Target, an anti-sigma factor antagonist from Campylobacterota: MSISTTDLKKSKKITLLVQKFDVSNMQEIKQKINKEIKSKNSDIVIDLSFVSFLDSSGLSVLIATFKQLNAKKKKLQLCGLQEQPLELLKITQLHKIFTVINDCNSVQ

Starting binder, a nanobody: QVQLVESGGGLVQPRGSLRLSCAASGFTLPPFMMSWYRQAPGKEREMVSTIIVELGFTNYSDSVKGRFTISRDNAKNTVYLHMNSLKPEDTAVYYCNALQGTLLPWGQGTQVTVSS

Predicted structure:
């Protein structure tokens, strides 16, 4: 099981249950996220609390998710970023595009 | 072998223009991101401009906004830095950098000197 979902008050939280989010699992995760987006028209929070390693393939999934939600006038938030994933967002300047929340428990 | 090769540097008068090129080769997949950095003598390397290929997203440091433009040639895995209104403060070695997977290779740099 690579993701789990939690319905929140205003959004749906998708928790990635992988330690590495990279080329080896990005297609599976992308397909599961797409299914969740299609099944409910809500803002999405991606909980990255378990993810210790992120590469550009994982970033491509996050960008695709962001674009898909924007097309539906819905928002994407990321929470629980560990050190390496956060550094990758900074290197790519994507921390300026993505809404990053420190505490996944503060999300509604 | 993954390789980045910068070219186009040189000596230029203030308010002049230059175009730098960075050719990427040896990648099994196109780079996710390509960037320009610069390092002046005695200073730390700083980001100048970045482009994320799939998104068409471009970003610039505040010191170059409105004067520099990053662009890419989709067919050649090449990015360009178009530098206008050059100032002596732009004097630096300009480095190209790319991201694919976790690989962050650097080119060897090209010198830009703006006469004072």
């Amino acid at each position: 099981m690579s993701i789990s979902t939690t319905d929140l008050k205003k959004s749906k939280k998708i928790t990635l249950l992988v330690q590495k989010f990279d080329v080896s699992n990005m297609q599976e995760i992308k397909q599961k996220i797409n299914k969740e987006i299609k099944s409910k028209n809500s803002d999405i929070v991606i909980d990255l609390s378990f993810v210790s390693f992120l590469d550009s393939s994982g970033l491509s999934v996050l960008i695709a998710t962001f674009k898909q939600l924007n097309a539906k006038k819905k928002k994407l938030q990321l929470c629980g970023l560990q050190e390496q994933p956060l550094e990758l967002l900074k290197i790519t300047q994507l921390h300026k595009i993505f809404t990053v929340i420190n505490d996944c428990n503060s999300v509604q | 072998q993954v390789q980045l090769v910068e070219s186009g540097g040189g000596l230029v008068q203030p308010r002049g223009s230059l175009r730098l090129s960075c050719a990427a080769s040896g990648f099994t997949l196109p780079p996710f991101m390509m960037s320009w950095y610069r390092q002046a003598p005695g200073k730390e390397r700083e980001m100048v401009s970045t482009i994320i290929v799939e998104l068409g997203f471009t970003n610039y440091s505040d010191s170059v906004k409105g004067r520099f433009t990053i662009s890419r040639d989709n067919a050649k895995n090449t990015v360009y830095l178009h530098m206008n209104s050059l100032k002596p403060e732009d004097t630096a070695v300009y480095y190209c950098n790319a991201l694919q997977g976790t690989l962050l290779p650097w080119g060897q740099g090209t010198q830009v000197t703006v006469s004072s």

The site is mostly helical, with target Leu59, Ile63, Leu88, Ile91, Leu94 and Ile97 forming a hydrophobic surface and Phe53 and Gln93 contributing from loops. The binder meets it with all three CDR loops. Numbering runs sequentially along each chain, not by an antibody scheme, and every swap is in the binder.

All structures and binding effects here are computed, not measured. Each variant is compared with the reference, the best design so far.

## Variant 1

Glu54→Gly + Leu55→Arg + Gly101→Ile is predicted to weaken binding sharply. In the reference, CDR2's Glu54 hydrogen-bonds to target Ser60, Leu55 lies against target Ile63 and Lys67, and the backbone of CDR3's Gly101 bonds to target Ser56. The variant has no reliable pose, and any of these swaps could be responsible.

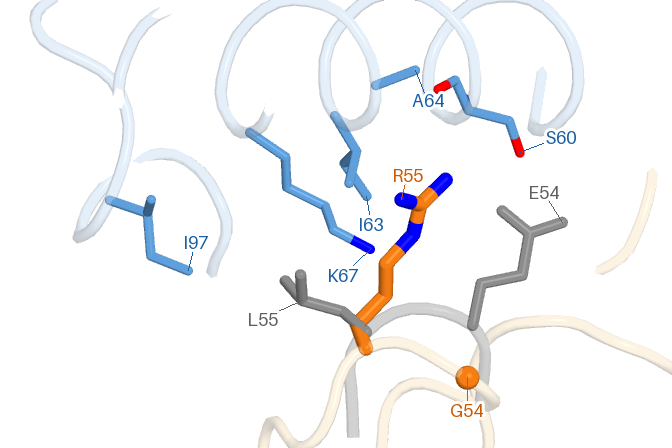
Leu55→Arg and Glu54→Gly overlaid on the earlier pose near target Ser60, Ile63 and Lys67, with old side chains gray, new ones orange and target residues blue. Only one of the repeated predictions is pictured each time, with dashes for its possible hydrogen bonds; the discussion ignores those that don't recur across predictions.

## Variant 2

Thr50→Lys + Gln100→Arg + Gly101→Leu is a large predicted loss. Thr50 in CDR2 and Gln100 in CDR3 only graze the target, whereas Gly101 holds backbone hydrogen bonds. Again no dependable pose emerges.

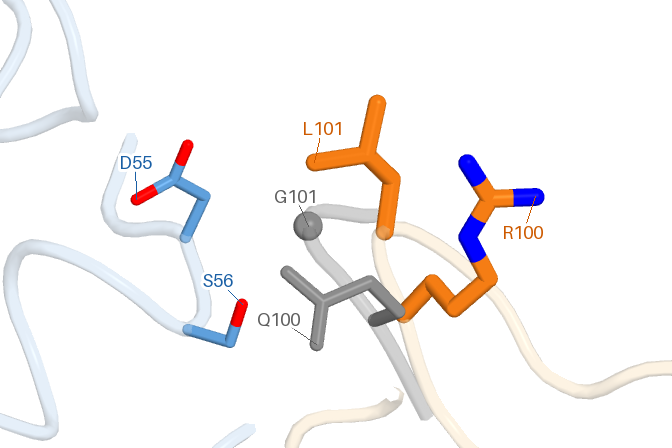
Gly101→Leu and Gln100→Arg beside target Asp55 and Ser56.

## Variant 3

Gly101→Ala is computed to be unfavorable. Both hydrogen bonds to target Ser56 disappear, as does binder Leu99's contact with that serine. One added methyl is enough, suggesting that the loop needs glycine's small size or backbone freedom to approach the helix.

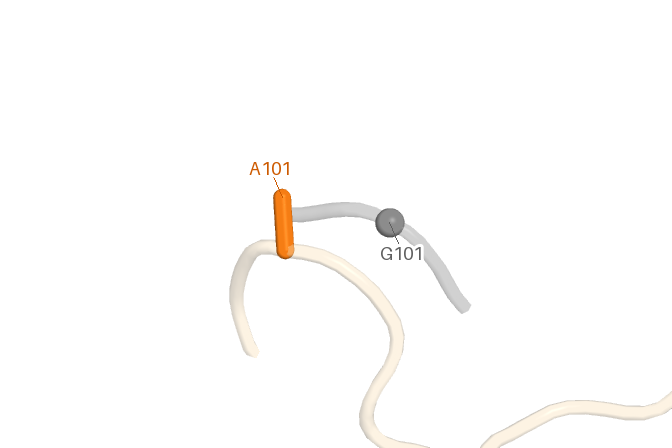
Gly101→Ala, with the old binder overlaid on the new pose.

## Variant 4

Phe57→His + Asn59→Leu + Leu99→Ile is far less likely to bind, by the model. CDR2's Phe57 covers target Ile97 in the reference, and Leu99 touches target Ser56 and Leu88. A more polar ring or altered branching might spoil that fit, but the pose is too uncertain to tell.

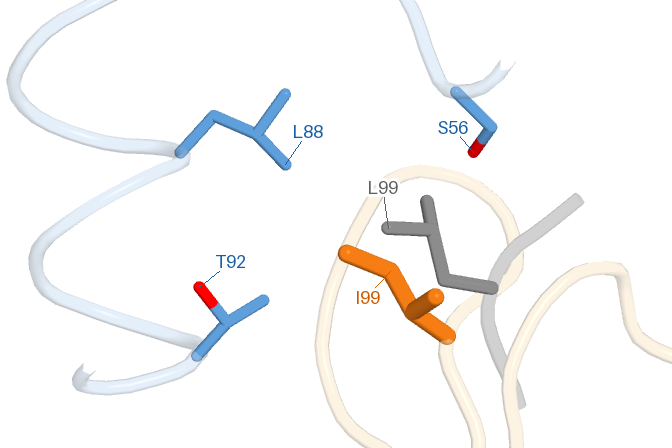
Leu99→Ile near target Ser56, Leu88 and Thr92.

## Variant 5

Phe32→Leu + Asn59→Glu + Gly101→Ser is computed to be highly unfavorable. The swaps remove the glycine along with a CDR1 ring that spans target Ser56, Leu59, Ser60 and Ile63. The model cannot place this binder with confidence.

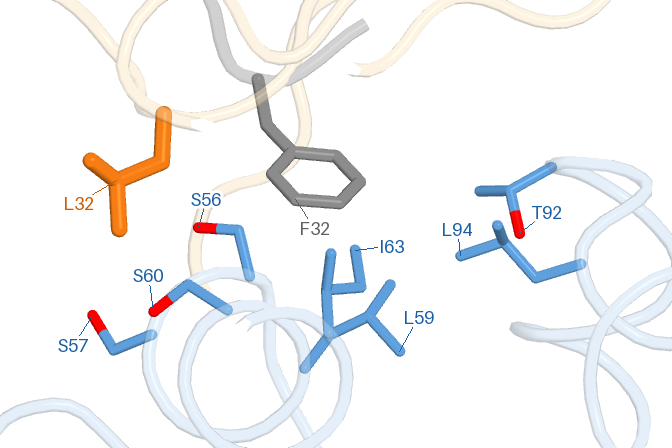
Phe32→Leu among target Ser56, Leu59, Ser60 and Ile63.

## Variant 6

Ile52→Leu + Leu99→Phe + Gly101→Tyr brings a steep predicted loss, with no settled pose. CDR2's Ile52 originally rests on target Ile63 and Leu94. Both CDR3 swaps add bulk near target Ser56, so crowding is plausible.

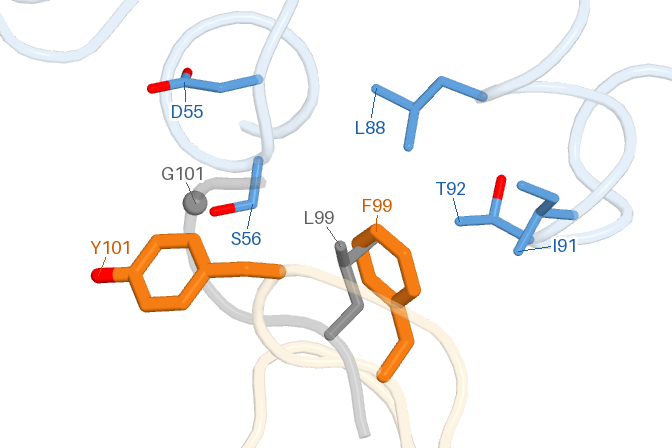
Leu99→Phe and Gly101→Tyr near target Ser56, Leu88 and Ile91.

## Variant 7

Thr102→Tyr + Leu104→Phe is predicted to strengthen binding and becomes the reference. In CDR3, Tyr102 keeps threonine's contact with target Phe53, now between two aromatic residues. Phe104 extends beyond target Ile91 to reach Leu88. The rings probably cover more hydrophobic surface, though their separate shares are unknown.

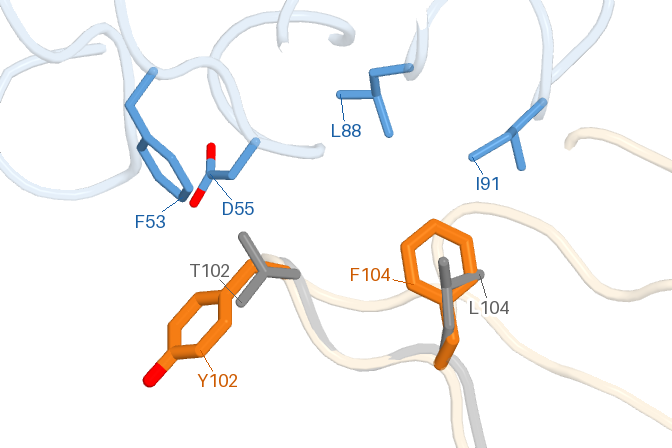
Thr102→Tyr and Leu104→Phe with target Phe53, Leu88 and Ile91.

## Variant 8

Leu29→Gly is a predicted gain and is carried forward. Neither residue makes a lasting target contact at this CDR1 position, so contacts do not explain the result.

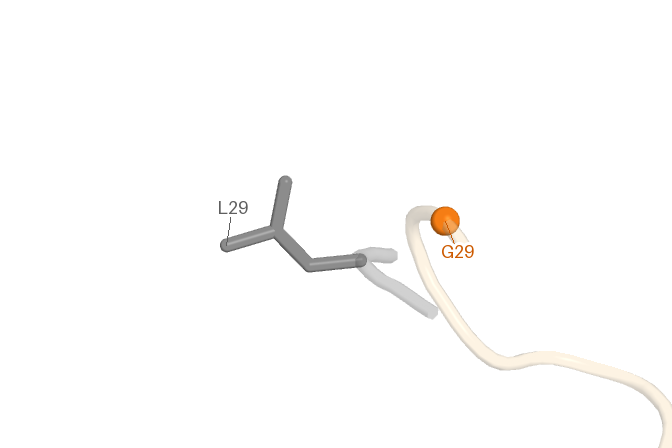
Leu29→Gly, with no target residue close enough to draw.

## Variant 9

Phe32→Leu + Phe57→Arg is predicted to weaken binding greatly. Leu32 picks up target Ser60 but no longer reaches Leu94. Arg57 keeps target Ile97 while losing Gln93 and Leu94. Both rings thus give up the same target leucine, which may leave it poorly covered.

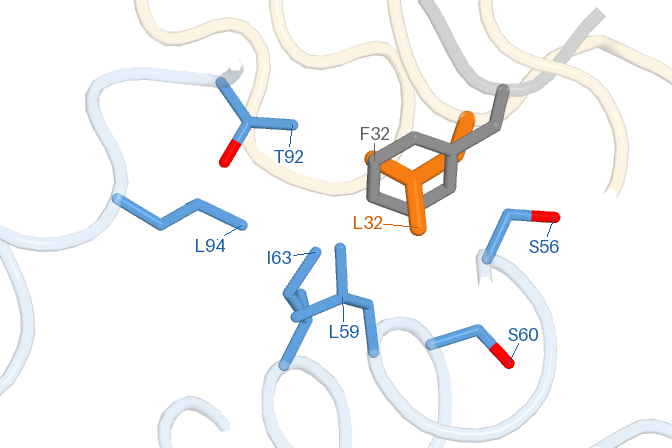
Phe32→Leu near target Leu59, Ser60, Ile63 and Leu94.

## Variant 10

Ile52→Ser + Asn59→Thr is much less likely to bind, by the model. Small, polar Ser52 loses isoleucine's contact with target Leu94. In CDR2, Thr59 keeps neither asparagine's contact with target Gln93 nor its hydrogen bond to Lys96. New CDR3 contacts apparently cannot compensate.

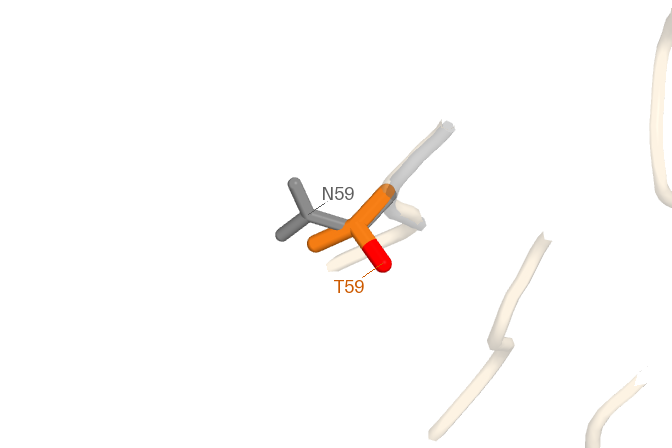
Asn59→Thr, with the old binder overlaid on the new pose.

## Variant 11

Phe32→Met + Asn59→Leu is computed to be unfavorable. The binder shifts, and Met32 touches only target Ser56 and Ser60, leaving Leu59, Ile63 and Leu94. Binder Leu59 trades asparagine's polar contacts for target Ile97, which binder Phe57 loses. Flexible methionine may be a poor substitute for a flat ring.

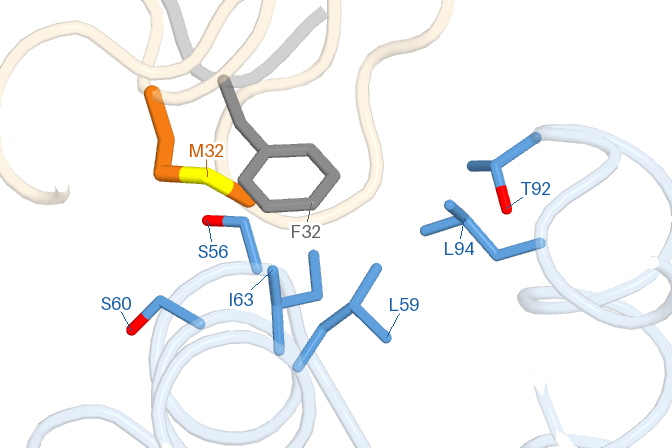
Phe32→Met near target Ser56, Leu59, Ser60 and Leu94.

## Variant 12

Tyr102→Ala + Phe104→Asp is a heavy predicted loss, with no trustworthy pose. Alanine offers target Phe53 little surface, and aspartate would bring a charge against target Leu88 and Ile91, where burying it is likely costly.

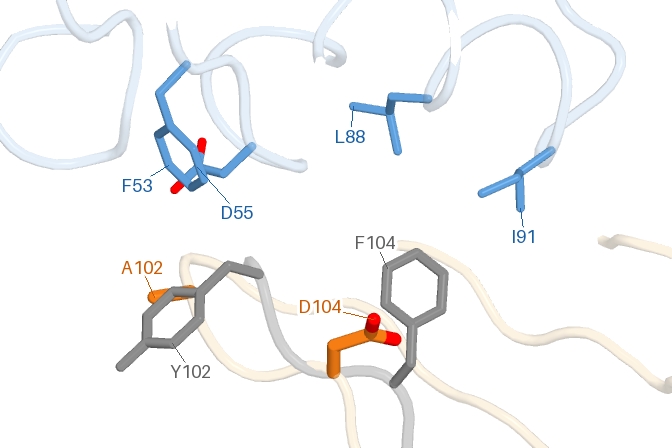
Tyr102→Ala and Phe104→Asp beside target Phe53, Leu88 and Ile91.

## Variant 13

Met33→Ser is predicted to weaken binding. Methionine reaches from CDR1 to lie against target Thr92, which serine only brushes. Binder Phe32 picks up that contact, and binder Asn59 moves its hydrogen bond from target Lys96 to Gln93. The longer, nonpolar side chain seems to fill this space better.

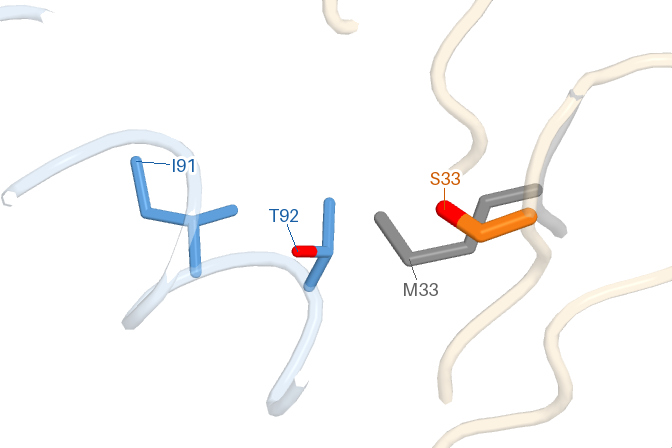
Met33→Ser beside target Ile91 and Thr92.

## Variant 14

Gly29→Ser + Phe32→Leu + Tyr102→Ser is computed to be strongly unfavorable. Position 29 stays clear of the target, while Leu32 again misses target Leu94. Ser102 still touches target Phe53, but has no ring to offer it. Binder Asn59 also loses target Gln93 and Lys96.

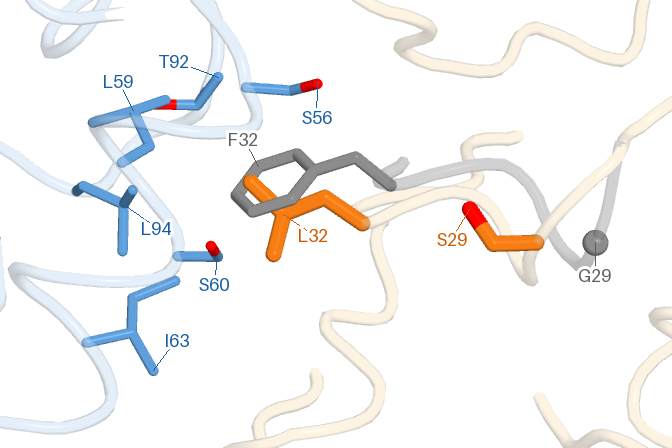
Phe32→Leu and Gly29→Ser, with target Leu59, Ile63 and Leu94.

## Variant 15

Glu54→Ile + Tyr102→Gly + Phe104→Leu is far less likely to bind, by the model. Ile54 sits closer against target Ser60, but Gly102 scarcely meets target Phe53, and Leu104 keeps Ile91 without reaching Leu88. This is consistent with the CDR3 rings mattering, although the swap at 54 may contribute.

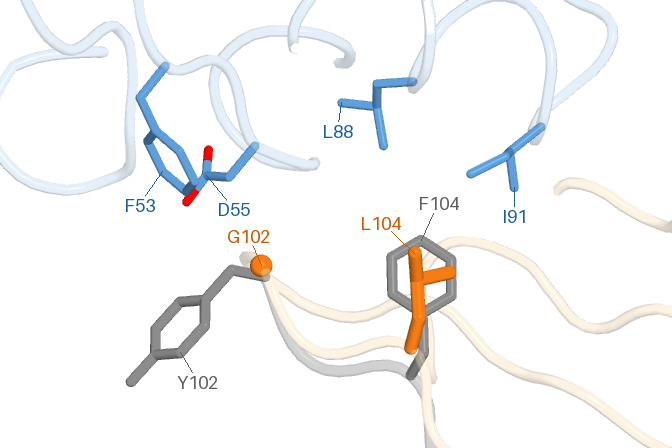
Phe104→Leu and Tyr102→Gly near target Phe53, Leu88 and Ile91.

## Variant 16

Thr50→Ile + Gly56→Trp + Gln100→Glu is a predicted gain and becomes the reference. Ile50 rests on target Gln93, which threonine only skims. CDR2's Trp56 has no stable target contact, and Glu100, like glutamine, only grazes target Ser56. Elsewhere, binder Ile52 gains target Thr92 and binder Glu54 hydrogen-bonds to target Ser60, while the bond to target Lys96 is lost. CDR2 may be seated better, but no single swap can be credited.

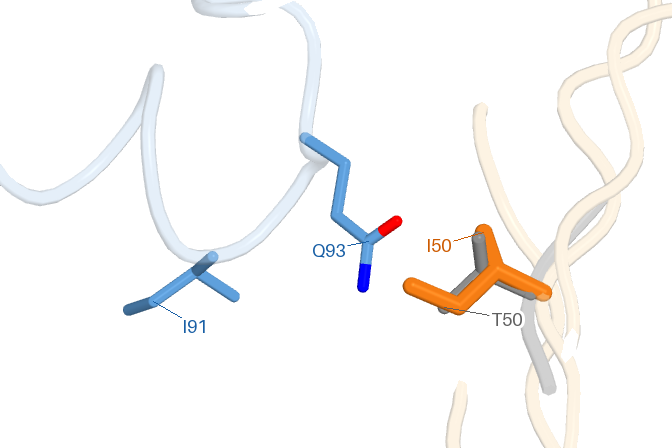
Thr50→Ile beside target Ile91 and Gln93.

## Variant 17

Glu54→Ile + Phe57→Tyr + Asn59→Gln is predicted to weaken binding substantially. Ile54 reaches target Ile63 and keeps a backbone bond to Lys67, but cannot make glutamate's hydrogen bond to Ser60. Tyr57 bonds to the backbone of target Gln93, and Gln59 bonds to target Lys96 instead of Gln93. Binder Ile52 loses target Thr92, and binder Tyr102 loses target Asp55. With gains and losses mixed, the contacts only partly explain the outcome.

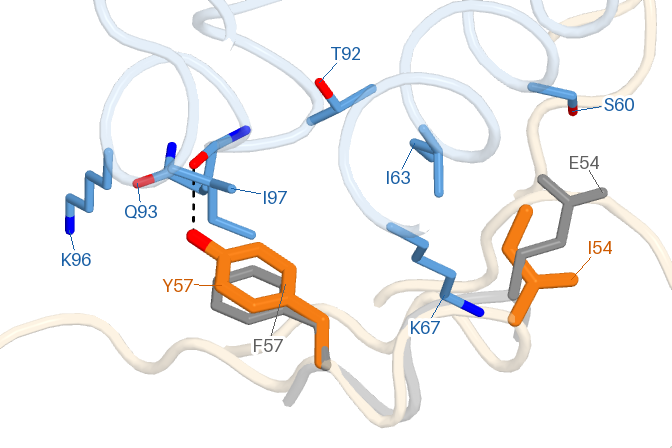
Phe57→Tyr and Glu54→Ile with target Ser60, Ile63, Gln93 and Ile97.

## Final design

The best design overall is variant 16: QVQLVESGGGLVQPRGSLRLSCAASGFTGPPFMMSWYRQAPGKEREMVSIIIVELWFTNYSDSVKGRFTISRDNAKNTVYLHMNSLKPEDTAVYYCNALEGYLFPWGQGTQVTVSS

It carries Leu29→Gly + Thr50→Ile + Gly56→Trp + Gln100→Glu + Thr102→Tyr + Leu104→Phe. By the model, it is far more likely to bind than the starting nanobody, and its interface is confidently predicted.

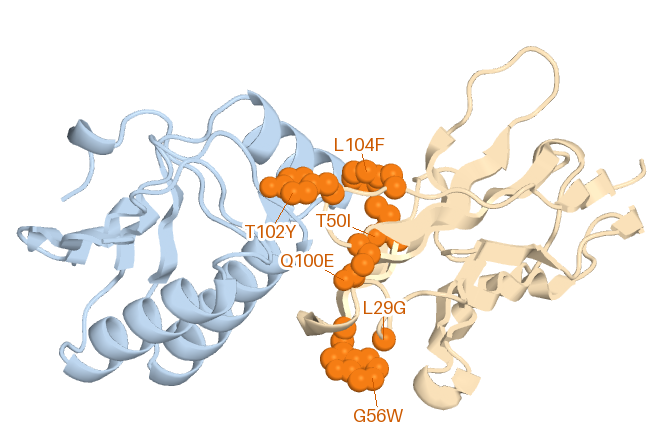
The final complex, with the target pale blue, the binder pale orange and side chains that differ from the start as orange spheres.

## What the target wants

The predictions favor broad hydrophobic coverage, especially by aromatic rings. Binder Phe32 covers target Leu59, Ile63 and Leu94, Phe57 covers Ile97, and Phe104 covers Leu88 and Ile91. Binder Tyr102 lies against target Phe53 and hydrogen-bonds to Asp22. Nonpolar side chains at binder positions 33, 50, 52, 55 and 99 fill in around them.

The favored polar contacts are binder Gly101's backbone with target Ser56, binder Glu54 with target Ser60, and binder Asn59 with target Gln93. Single swaps support glycine at 101, methionine over serine at 33, and glycine over leucine at 29. The other preferences are less certain because they rest on combined swaps.

The predictions argue against any side chain at 101, against replacing the rings with smaller or charged residues, and against shortening the side chains at 33 and 52. Extra hydrogen bonds alone do not assure a predicted gain.